# Fitting a nanobody to a helical face of ribosomal protein uL22

The site on large ribosomal subunit protein uL22 from *Mycoplasma mobile* poses a problem of mixed chemistry. Its helices display nonpolar side chains among asparagines, serines and charged groups, so a binder must cover hydrophobic surface without stranding polar atoms. No assay stands behind this work: structures and outcomes alike are computed.

Target sequence: MESRATVKVQRISARKARLVADLIRYKSANDALSILYNTNKKASALFIKLLNSAVANAINNHGMNNEKLVVEKVLVNEGPTLKRFQPRSQGRAYSIFKRTSHLEIVLKEK

Starting nanobody: QVQLQESGGGLVQAGGSLRLSCAASGSIDSNNLMGWYRQAPGKQREFVAISFKGVTRYAGSVKGRFTISRDNAKNTVYLQMNSLEPEDTAVYYCNVVYDDEIYWGQGTQVTVSA

Predicted starting complex, target first:
């Protein structure tokens, strides 16, 4: 029995997201949460929300035991690159490309 | 931006109870993760309780004794601490995840005497 949570088009590069994903893969849900709260990265807040969504799904939708949940998978896939314009005082606008990622956490009961 | 203000800490005898409060500025609802952490002298900050989308989670050391609750109308989260033990002595911090950032309060001291 597995529980999943997915978010798409998050404003974080896949490389940066994978660094944080590697810290929590195969950890218990509680240990992963502790790691994320002590990691001072933008991706940490994103994974905190995602992890707790997966935990809520596990408990509410699958009747899983909160104390037995383990992070089975942490998936990071590249999303679309977004184009932004940054105004400049010299009357020129620059194109800025913002990478995005699709993030997924899979929990299982051990 | 979110500012958090903890209150309700103090000195209590073992076996006693305290209720901590954490008021948040801004518009906070059940979709914002709120929680309590604690730090004893010389130790790392440790997880105590979390409330998120109607799901509560507790550290094993406090499960059955502590209860987290929320009043979204007052933007406030509470921690009811019962059957307190000297090992519960720590500074208790409230946090919230808001707009993809983590905000912490300044902490409130809880001291449990034997």
């Amino acid at each position: 029995m597995e529980s999943r949570a997915t978010v798409k088009v998050q404003r974080i590069s896949a490389r940066k997201a994978r660094l944080v994903a590697d810290l929590i893969r195969y950890k218990s849900a509680n240990d992963a949460l502790s790691i994320l709260y002590n990691t001072n990265k933008k991706a940490s807040a994103l994974f905190i929300k995602l992890l707790n969504s997966a935990v809520a799904n596990a408990i509410n939708n699958h009747g899983m035991n909160n104390e037995k949940l383990v992070v089975e998978k942490v998936l990071v896939n590249e999303g679309p690159t977004l184009k932004r314009f940054q105004p400049r005082s010299q009357g020129r606008a620059y194109s800025i490309f913002k990478r995005t990622s699709h993030l997924e956490i899979v929990l299982k009961e051990k | 931006q979110v500012q958090l203000q903890e209150s309700g800490g103090g000195l209590v005898q073992a076996g006693g109870s305290l209720r901590l409060s954490c008021a948040a500025s801004g518009s906070i609802d059940s979709n914002n993760l709120m929680g309590w952490y604690r730090q004893a002298p010389g130790k790392q900050r440790e997880f105590v309780a979390i409330s998120f989308k109607g799901v509560t989670r507790y550290a094993g050391s406090v499960k059955g004794r502590f209860t987290i609750s929320r009043d979204n109308a007052k933007n406030t989260v509470y921690l009811q601490m019962n059957s307190l033990e000297p090992e519960d002595t720590a500074v208790y911090y409230c946090n919230v995840v808001y707009d993809d950032e983590i905000y912490w309060g300044q902490g409130t001291q809880v001291t449990v005497s034997a």

Numbering is sequential along each chain, without an antibody scheme. All changes are to the binder, and each candidate is compared with the parent, the best design so far.

## 1. Phe52Tyr, Arg57Trp and Val97Phe

Due to these changes, the predicted interaction is greatly reinforced. In CDR2, Arg57 hydrogen-bonds to target Asn30, Asn52 and Asn66, whereas Trp57 lies across target Asn52, Val55, Ala56, Ile59 and Asn66. Tyr52 keeps its predecessor's contacts. In CDR3, Phe97 extends valine's contact with target Lys49 to Ala45 and Ile48. Broader nonpolar burial probably outweighs the lost hydrogen bonds, though no change is tested alone. This candidate becomes the parent.

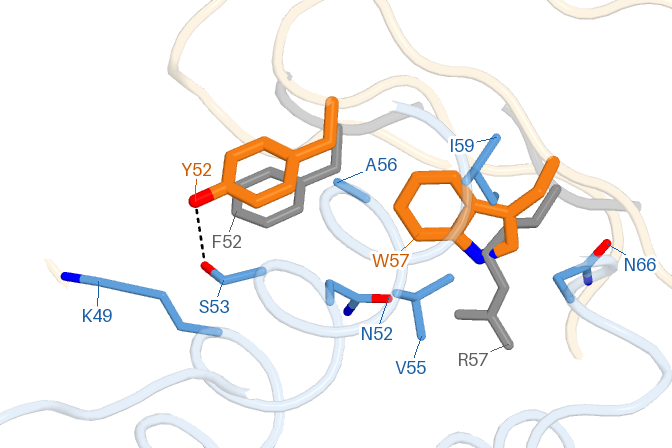
Arg57Trp and Phe52Tyr near target Asn52, Val55, Ala56 and Ile59, with old side chains gray, new ones orange and target residues blue. In every panel, a dashed line is a polar contact in that particular model; some don't hold up in repeat predictions, and the text doesn't count them.

## 2. Ile50Asn, Tyr58Gln and Phe97Tyr

The effect on predicted binding is roughly neutral. In CDR2, Asn50 gains a hydrogen bond to target Asn52, and Gln58 preserves a backbone bond to target Asn66. Tyr97 bonds to the backbone of target Ala45 but leaves Ile48. Salt bridges to target Lys49 and Glu67 disappear, perhaps cancelling the gains. The parent stands.

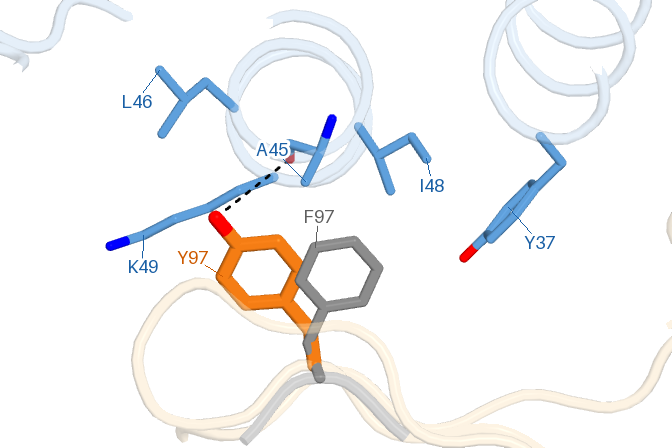
Phe97Tyr beside target Ala45, Ile48 and Lys49.

## 3. Tyr52Trp and Asp100Lys

With this pair, predicted affinity falls sharply. Trp52 adds contact with target Ala56, but CDR3 Lys100 forfeits aspartate's salt bridge to target Lys49. Placing like charges together is a plausible cause.

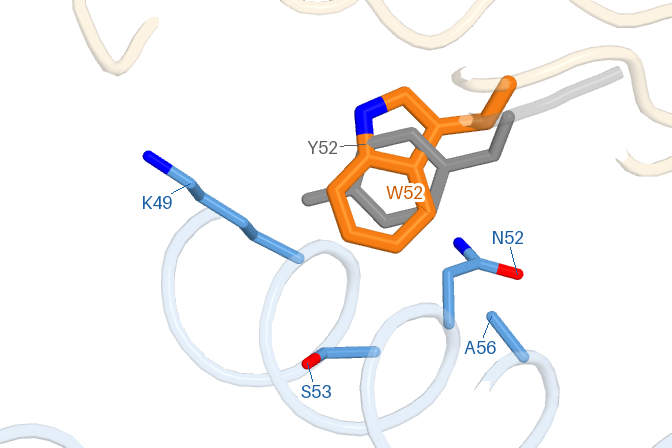
Tyr52Trp beside target Asn52, Ser53 and Ala56.

## 4. Ile50Phe, Trp57Thr and Ile102Leu

These changes severely undermine the modelled interaction. No reliable binding arrangement emerges, so new contacts cannot be read. Threonine is presumably too small to replace tryptophan over target Val55 and Ile59, though either other change could contribute.

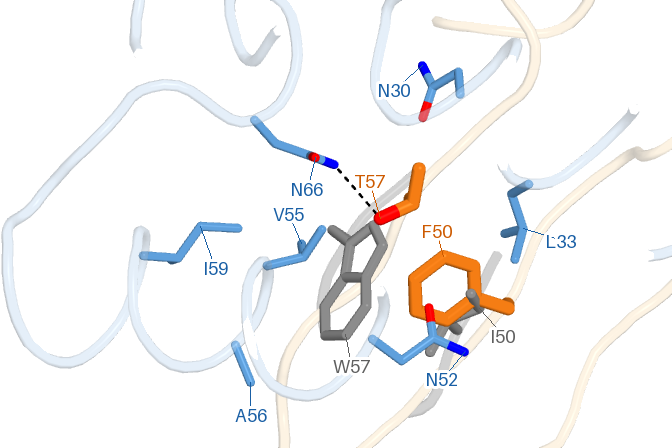
Trp57Thr and Ile50Phe near target Leu33, Asn52, Val55 and Ile59.

## 5. Tyr52Gln, Val55Tyr and Tyr58Asn

The predicted effect on binding is detrimental. Gln52 loses tyrosine's hold on target Asn52 and Ser53. Tyr55, although larger than valine, retains only target Ala56 and gives up Ile59 and Asn60, while Asn58 loses the backbone bond to target Asn66. CDR2 appears to sit less snugly.

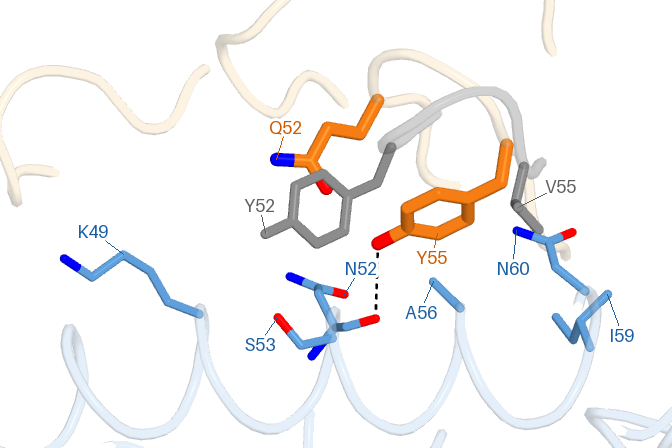
Val55Tyr and Tyr52Gln near target Asn52, Ser53, Ala56 and Ile59.

## 6. Tyr52His, Tyr58Ser and Phe97Val

This candidate's computed affinity is far below the parent's. His52 hydrogen-bonds to target Asn52 but leaves Ser53, and Ser58 keeps its backbone bond. Val97 touches only target Lys49, abandoning Ala45 and Ile48. The new hydrogen bond seemingly cannot repay the lost packing.

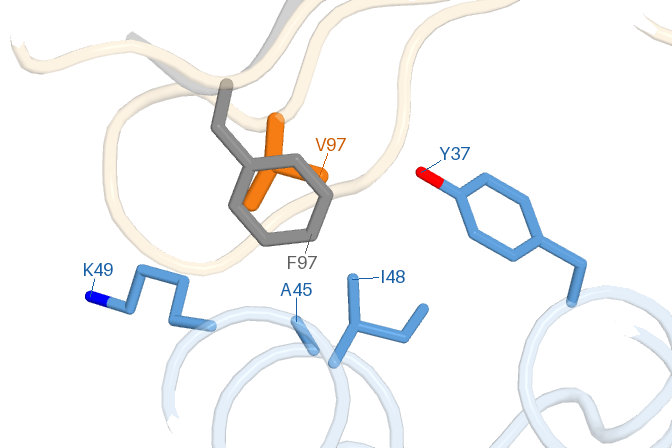
Phe97Val beside target Ala45, Ile48 and Lys49.

## 7. Leu33Asn, Val55Gln and Tyr58Val

Owing to these changes, the predicted interaction is greatly weakened. The parent's CDR1 Leu33 rests on target Asn52, and its Val55 on target Ala56, Ile59 and Asn60. Both become polar, but without a dependable complex the cause cannot be assigned.

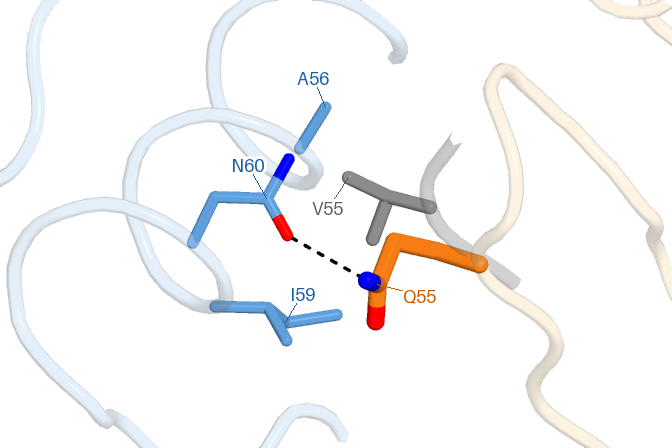
Val55Gln near target Ala56, Ile59 and Asn60.

## 8. Leu33His, Val55Tyr and Asn95Ile

The effect on modelled binding is strongly detrimental, and the binder's placement is again uncertain. Isoleucine cannot reproduce the hydrogen bond from CDR3 Asn95 to target Tyr37, and the two new rings may fit poorly where aliphatic groups sat.

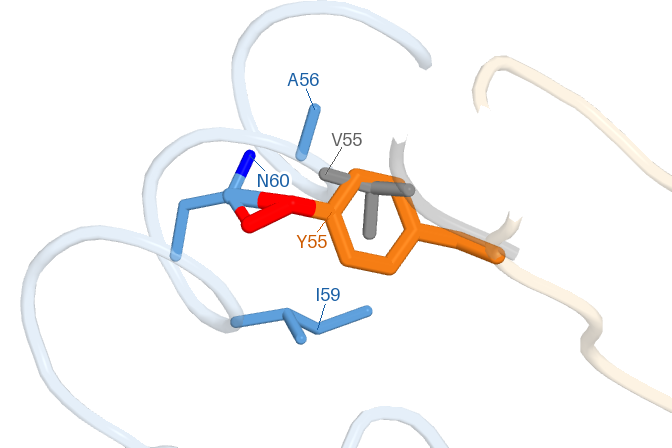
Val55Tyr near target Ala56, Ile59 and Asn60.

## 9. Leu33Pro and Val55Asn

Here predicted affinity rises above the parent's. Pro33 preserves the contact with target Asn52 and may stiffen CDR1. Asn55 exchanges valine's packing for a hydrogen bond to target Asn60, a natural pairing of amides. Binder Tyr58 also gains a backbone bond to target Asn30. Both changes are carried forward.

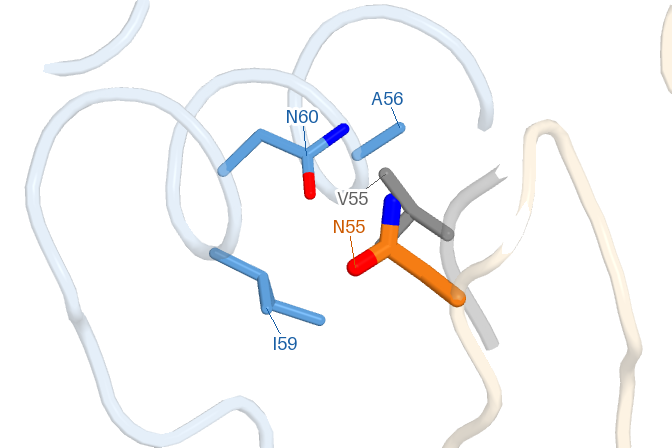
Val55Asn near target Ala56, Ile59 and Asn60.

## 10. Tyr52Phe, Trp57Arg and Phe97Val

Due to these reversions, the predicted interaction is badly undermined. Phe52 loses a hydrogen bond to target Ser53 and contact with Ala56. Arg57 bonds to target Asn52 but leaves Ile59, while Val97 trades target Ala45 for Tyr37. This supports the value of the three parental rings as a group.

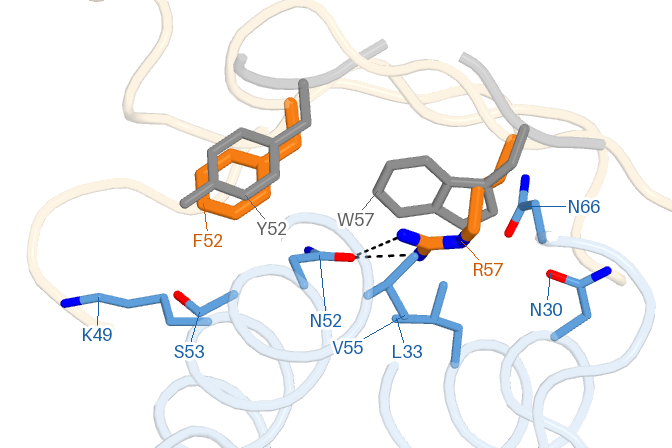
Trp57Arg and Tyr52Phe near target Asn52, Ser53, Val55 and Asn66.

## 11. Pro33Asp and Ala59Tyr

The computed effect on binding is very unfavorable. Asp33 adds a hydrogen bond to target Asn52, and CDR2 Tyr59 packs against target Asn30, which alanine only grazes. These gains do not explain the result; burying a carboxylate may be costly.

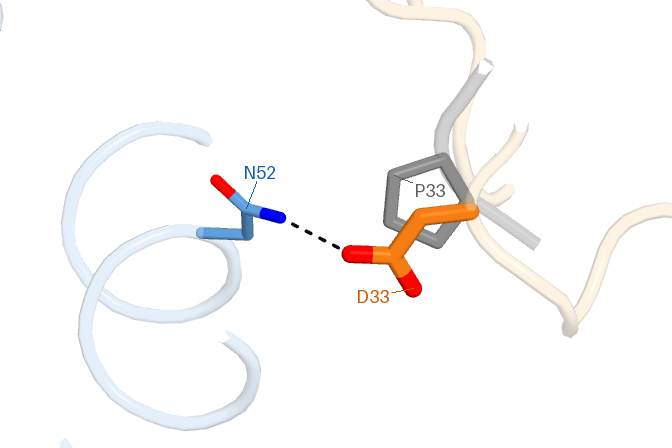
Pro33Asp beside target Asn52.

## 12. Phe97Ile and Tyr98Leu

Predicted affinity drops far below the parent's. Ile97 keeps target Ala45 and Ile48 but not Lys49, and binder Pro33 shifts from target Asn52 to Lys49. Neither residue at CDR3 position 98 steadily touches the target, making the missing ring at 97 the likelier cause.

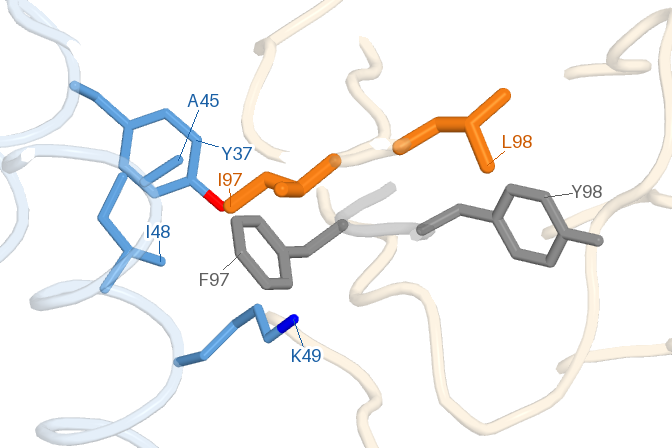
Phe97Ile and Tyr98Leu near target Ala45, Ile48 and Lys49.

## 13. Asn95Met and Asp100Val

These changes greatly weaken the modelled interaction, leaving no trustworthy complex. In the parent, Asn95 meets target Tyr37 and Asp100 pairs with target Lys49. Valine cannot form that salt bridge, and the longer methionine may crowd the tyrosine.

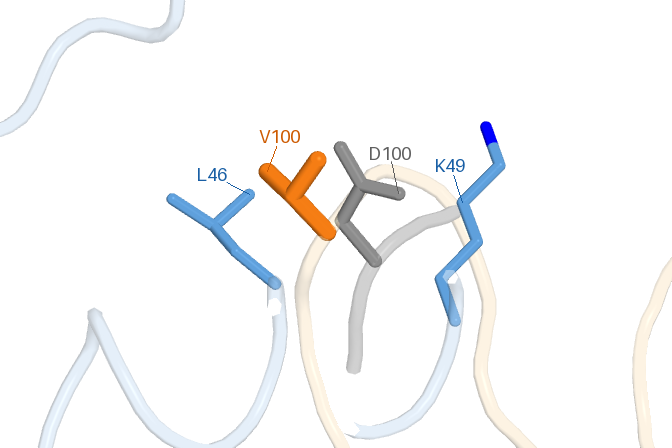
Asp100Val near target Leu46 and Lys49.

## 14. Asn55Gln, Tyr98Leu and Ile102Val

The effect on predicted binding is favorable. Gln55 keeps the hydrogen bond to target Asn60 and, being one methylene longer, also packs against Ile59 and Asn60. Leu98 still has no steady partner. CDR3 Val102 keeps target Tyr37 but releases Ile48, and the binder's framework Arg45 gains a hydrogen bond to target Asn38. Glutamine's dual role plausibly helps, and all three changes enter the parent.

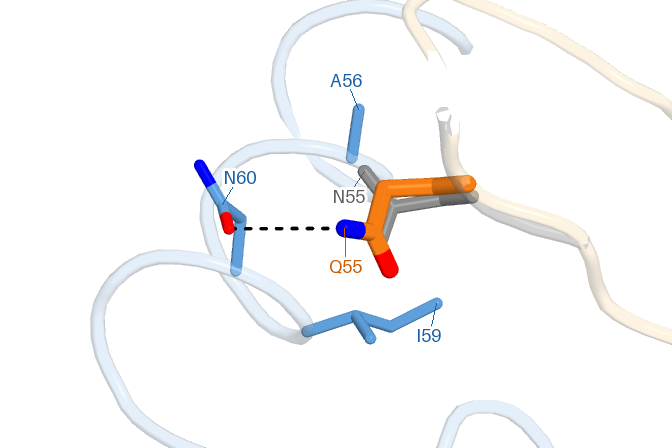
Asn55Gln near target Ala56, Ile59 and Asn60.

## 15. Pro33Ala, Tyr52Asn and Phe97Leu

With these smaller residues, computed affinity decreases steeply. Ala33 and Asn52 only brush target Asn52, which their predecessors pack against, and Leu97 loses target Ala45. Framework hydrogen bonds to target Ser34 and Asn38 also vanish, suggesting that the whole interface loosens.

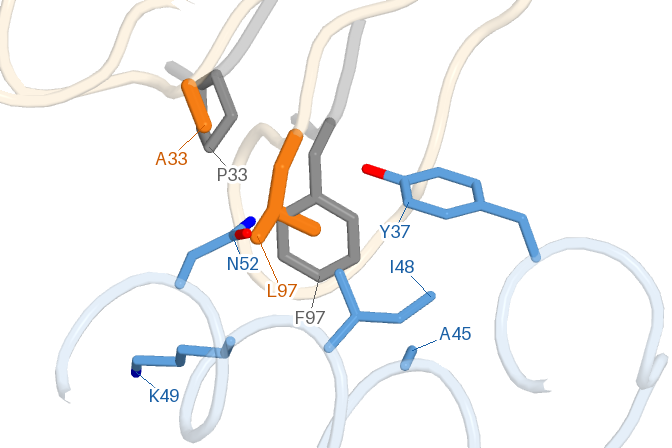
Phe97Leu and Pro33Ala near target Ala45, Ile48, Lys49 and Asn52.

## 16. Gln55Asn, Trp57Leu and Phe97Ile

Due to these changes, the predicted interaction is much weaker. Asn55 touches only target Ala56. Leu57 moves toward target Asn30 and Leu33, leaving Val55, Ala56 and Ile59, and Ile97 loses target Lys49. Since an earlier parent accommodates Asn55, the lost rings are the stronger suspects.

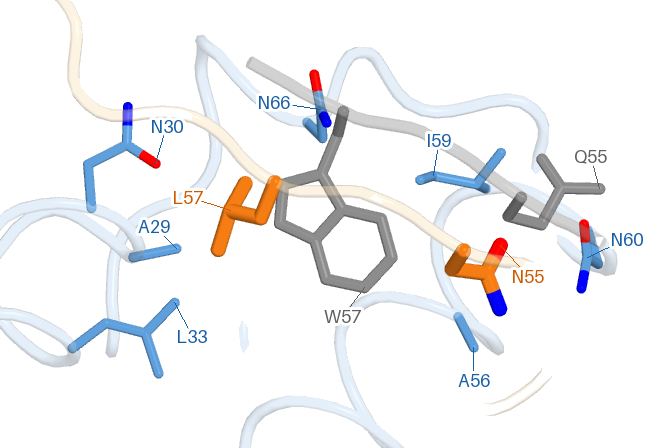
Trp57Leu and Gln55Asn near target Leu33, Ala56, Ile59 and Asn60.

## What the target asks of a binder

Candidate 14 is the best design, with a confidently modelled interface and predicted binding far above that of the start. It carries Leu33Pro, Phe52Tyr, Val55Gln, Arg57Trp, Val97Phe, Tyr98Leu and Ile102Val.

Final sequence: QVQLQESGGGLVQAGGSLRLSCAASGSIDSNNPMGWYRQAPGKQREFVAISYKGQTWYAGSVKGRFTISRDNAKNTVYLQMNSLEPEDTAVYYCNVFLDDEVYWGQGTQVTVSA

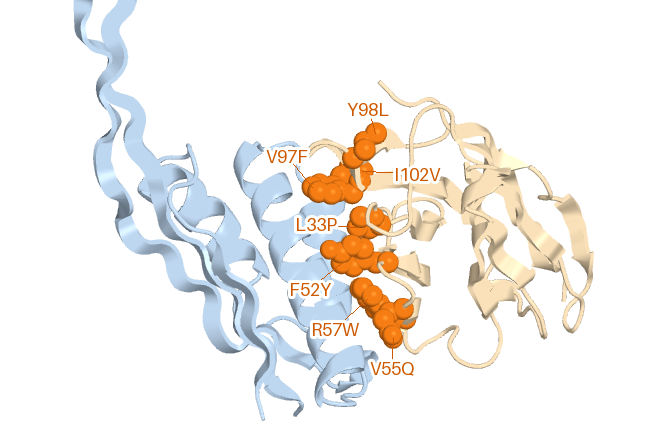
The final complex, with the target pale blue, the binder pale orange and side chains differing from the start as orange spheres.

Although no change is tested alone, the predictions favor three aromatic anchors on the binder: Trp57 over target Val55, Ala56 and Ile59; Phe97 against target Ala45, Ile48 and Lys49; and Tyr52 on target Asn52 and Ala56. Around them, they favor proline at 33, glutamine at 55 to bond with target Asn60, and aspartate at 100 opposite target Lys49. Binder Tyr37, Asn95, Val102 and Trp104 gather around target Tyr37, while binder Arg45, Phe47, Tyr58 and Lys63 supply further hydrogen bonds and a salt bridge.

The predictions disfavor candidates with nonaromatic residues at 57 or 97, replacements for Tyr52 or Asp100, polar or charged groups at 33, tyrosine at 55, or nonpolar residues at 95. Added hydrogen bonds appear most useful when the aromatic packing remains intact.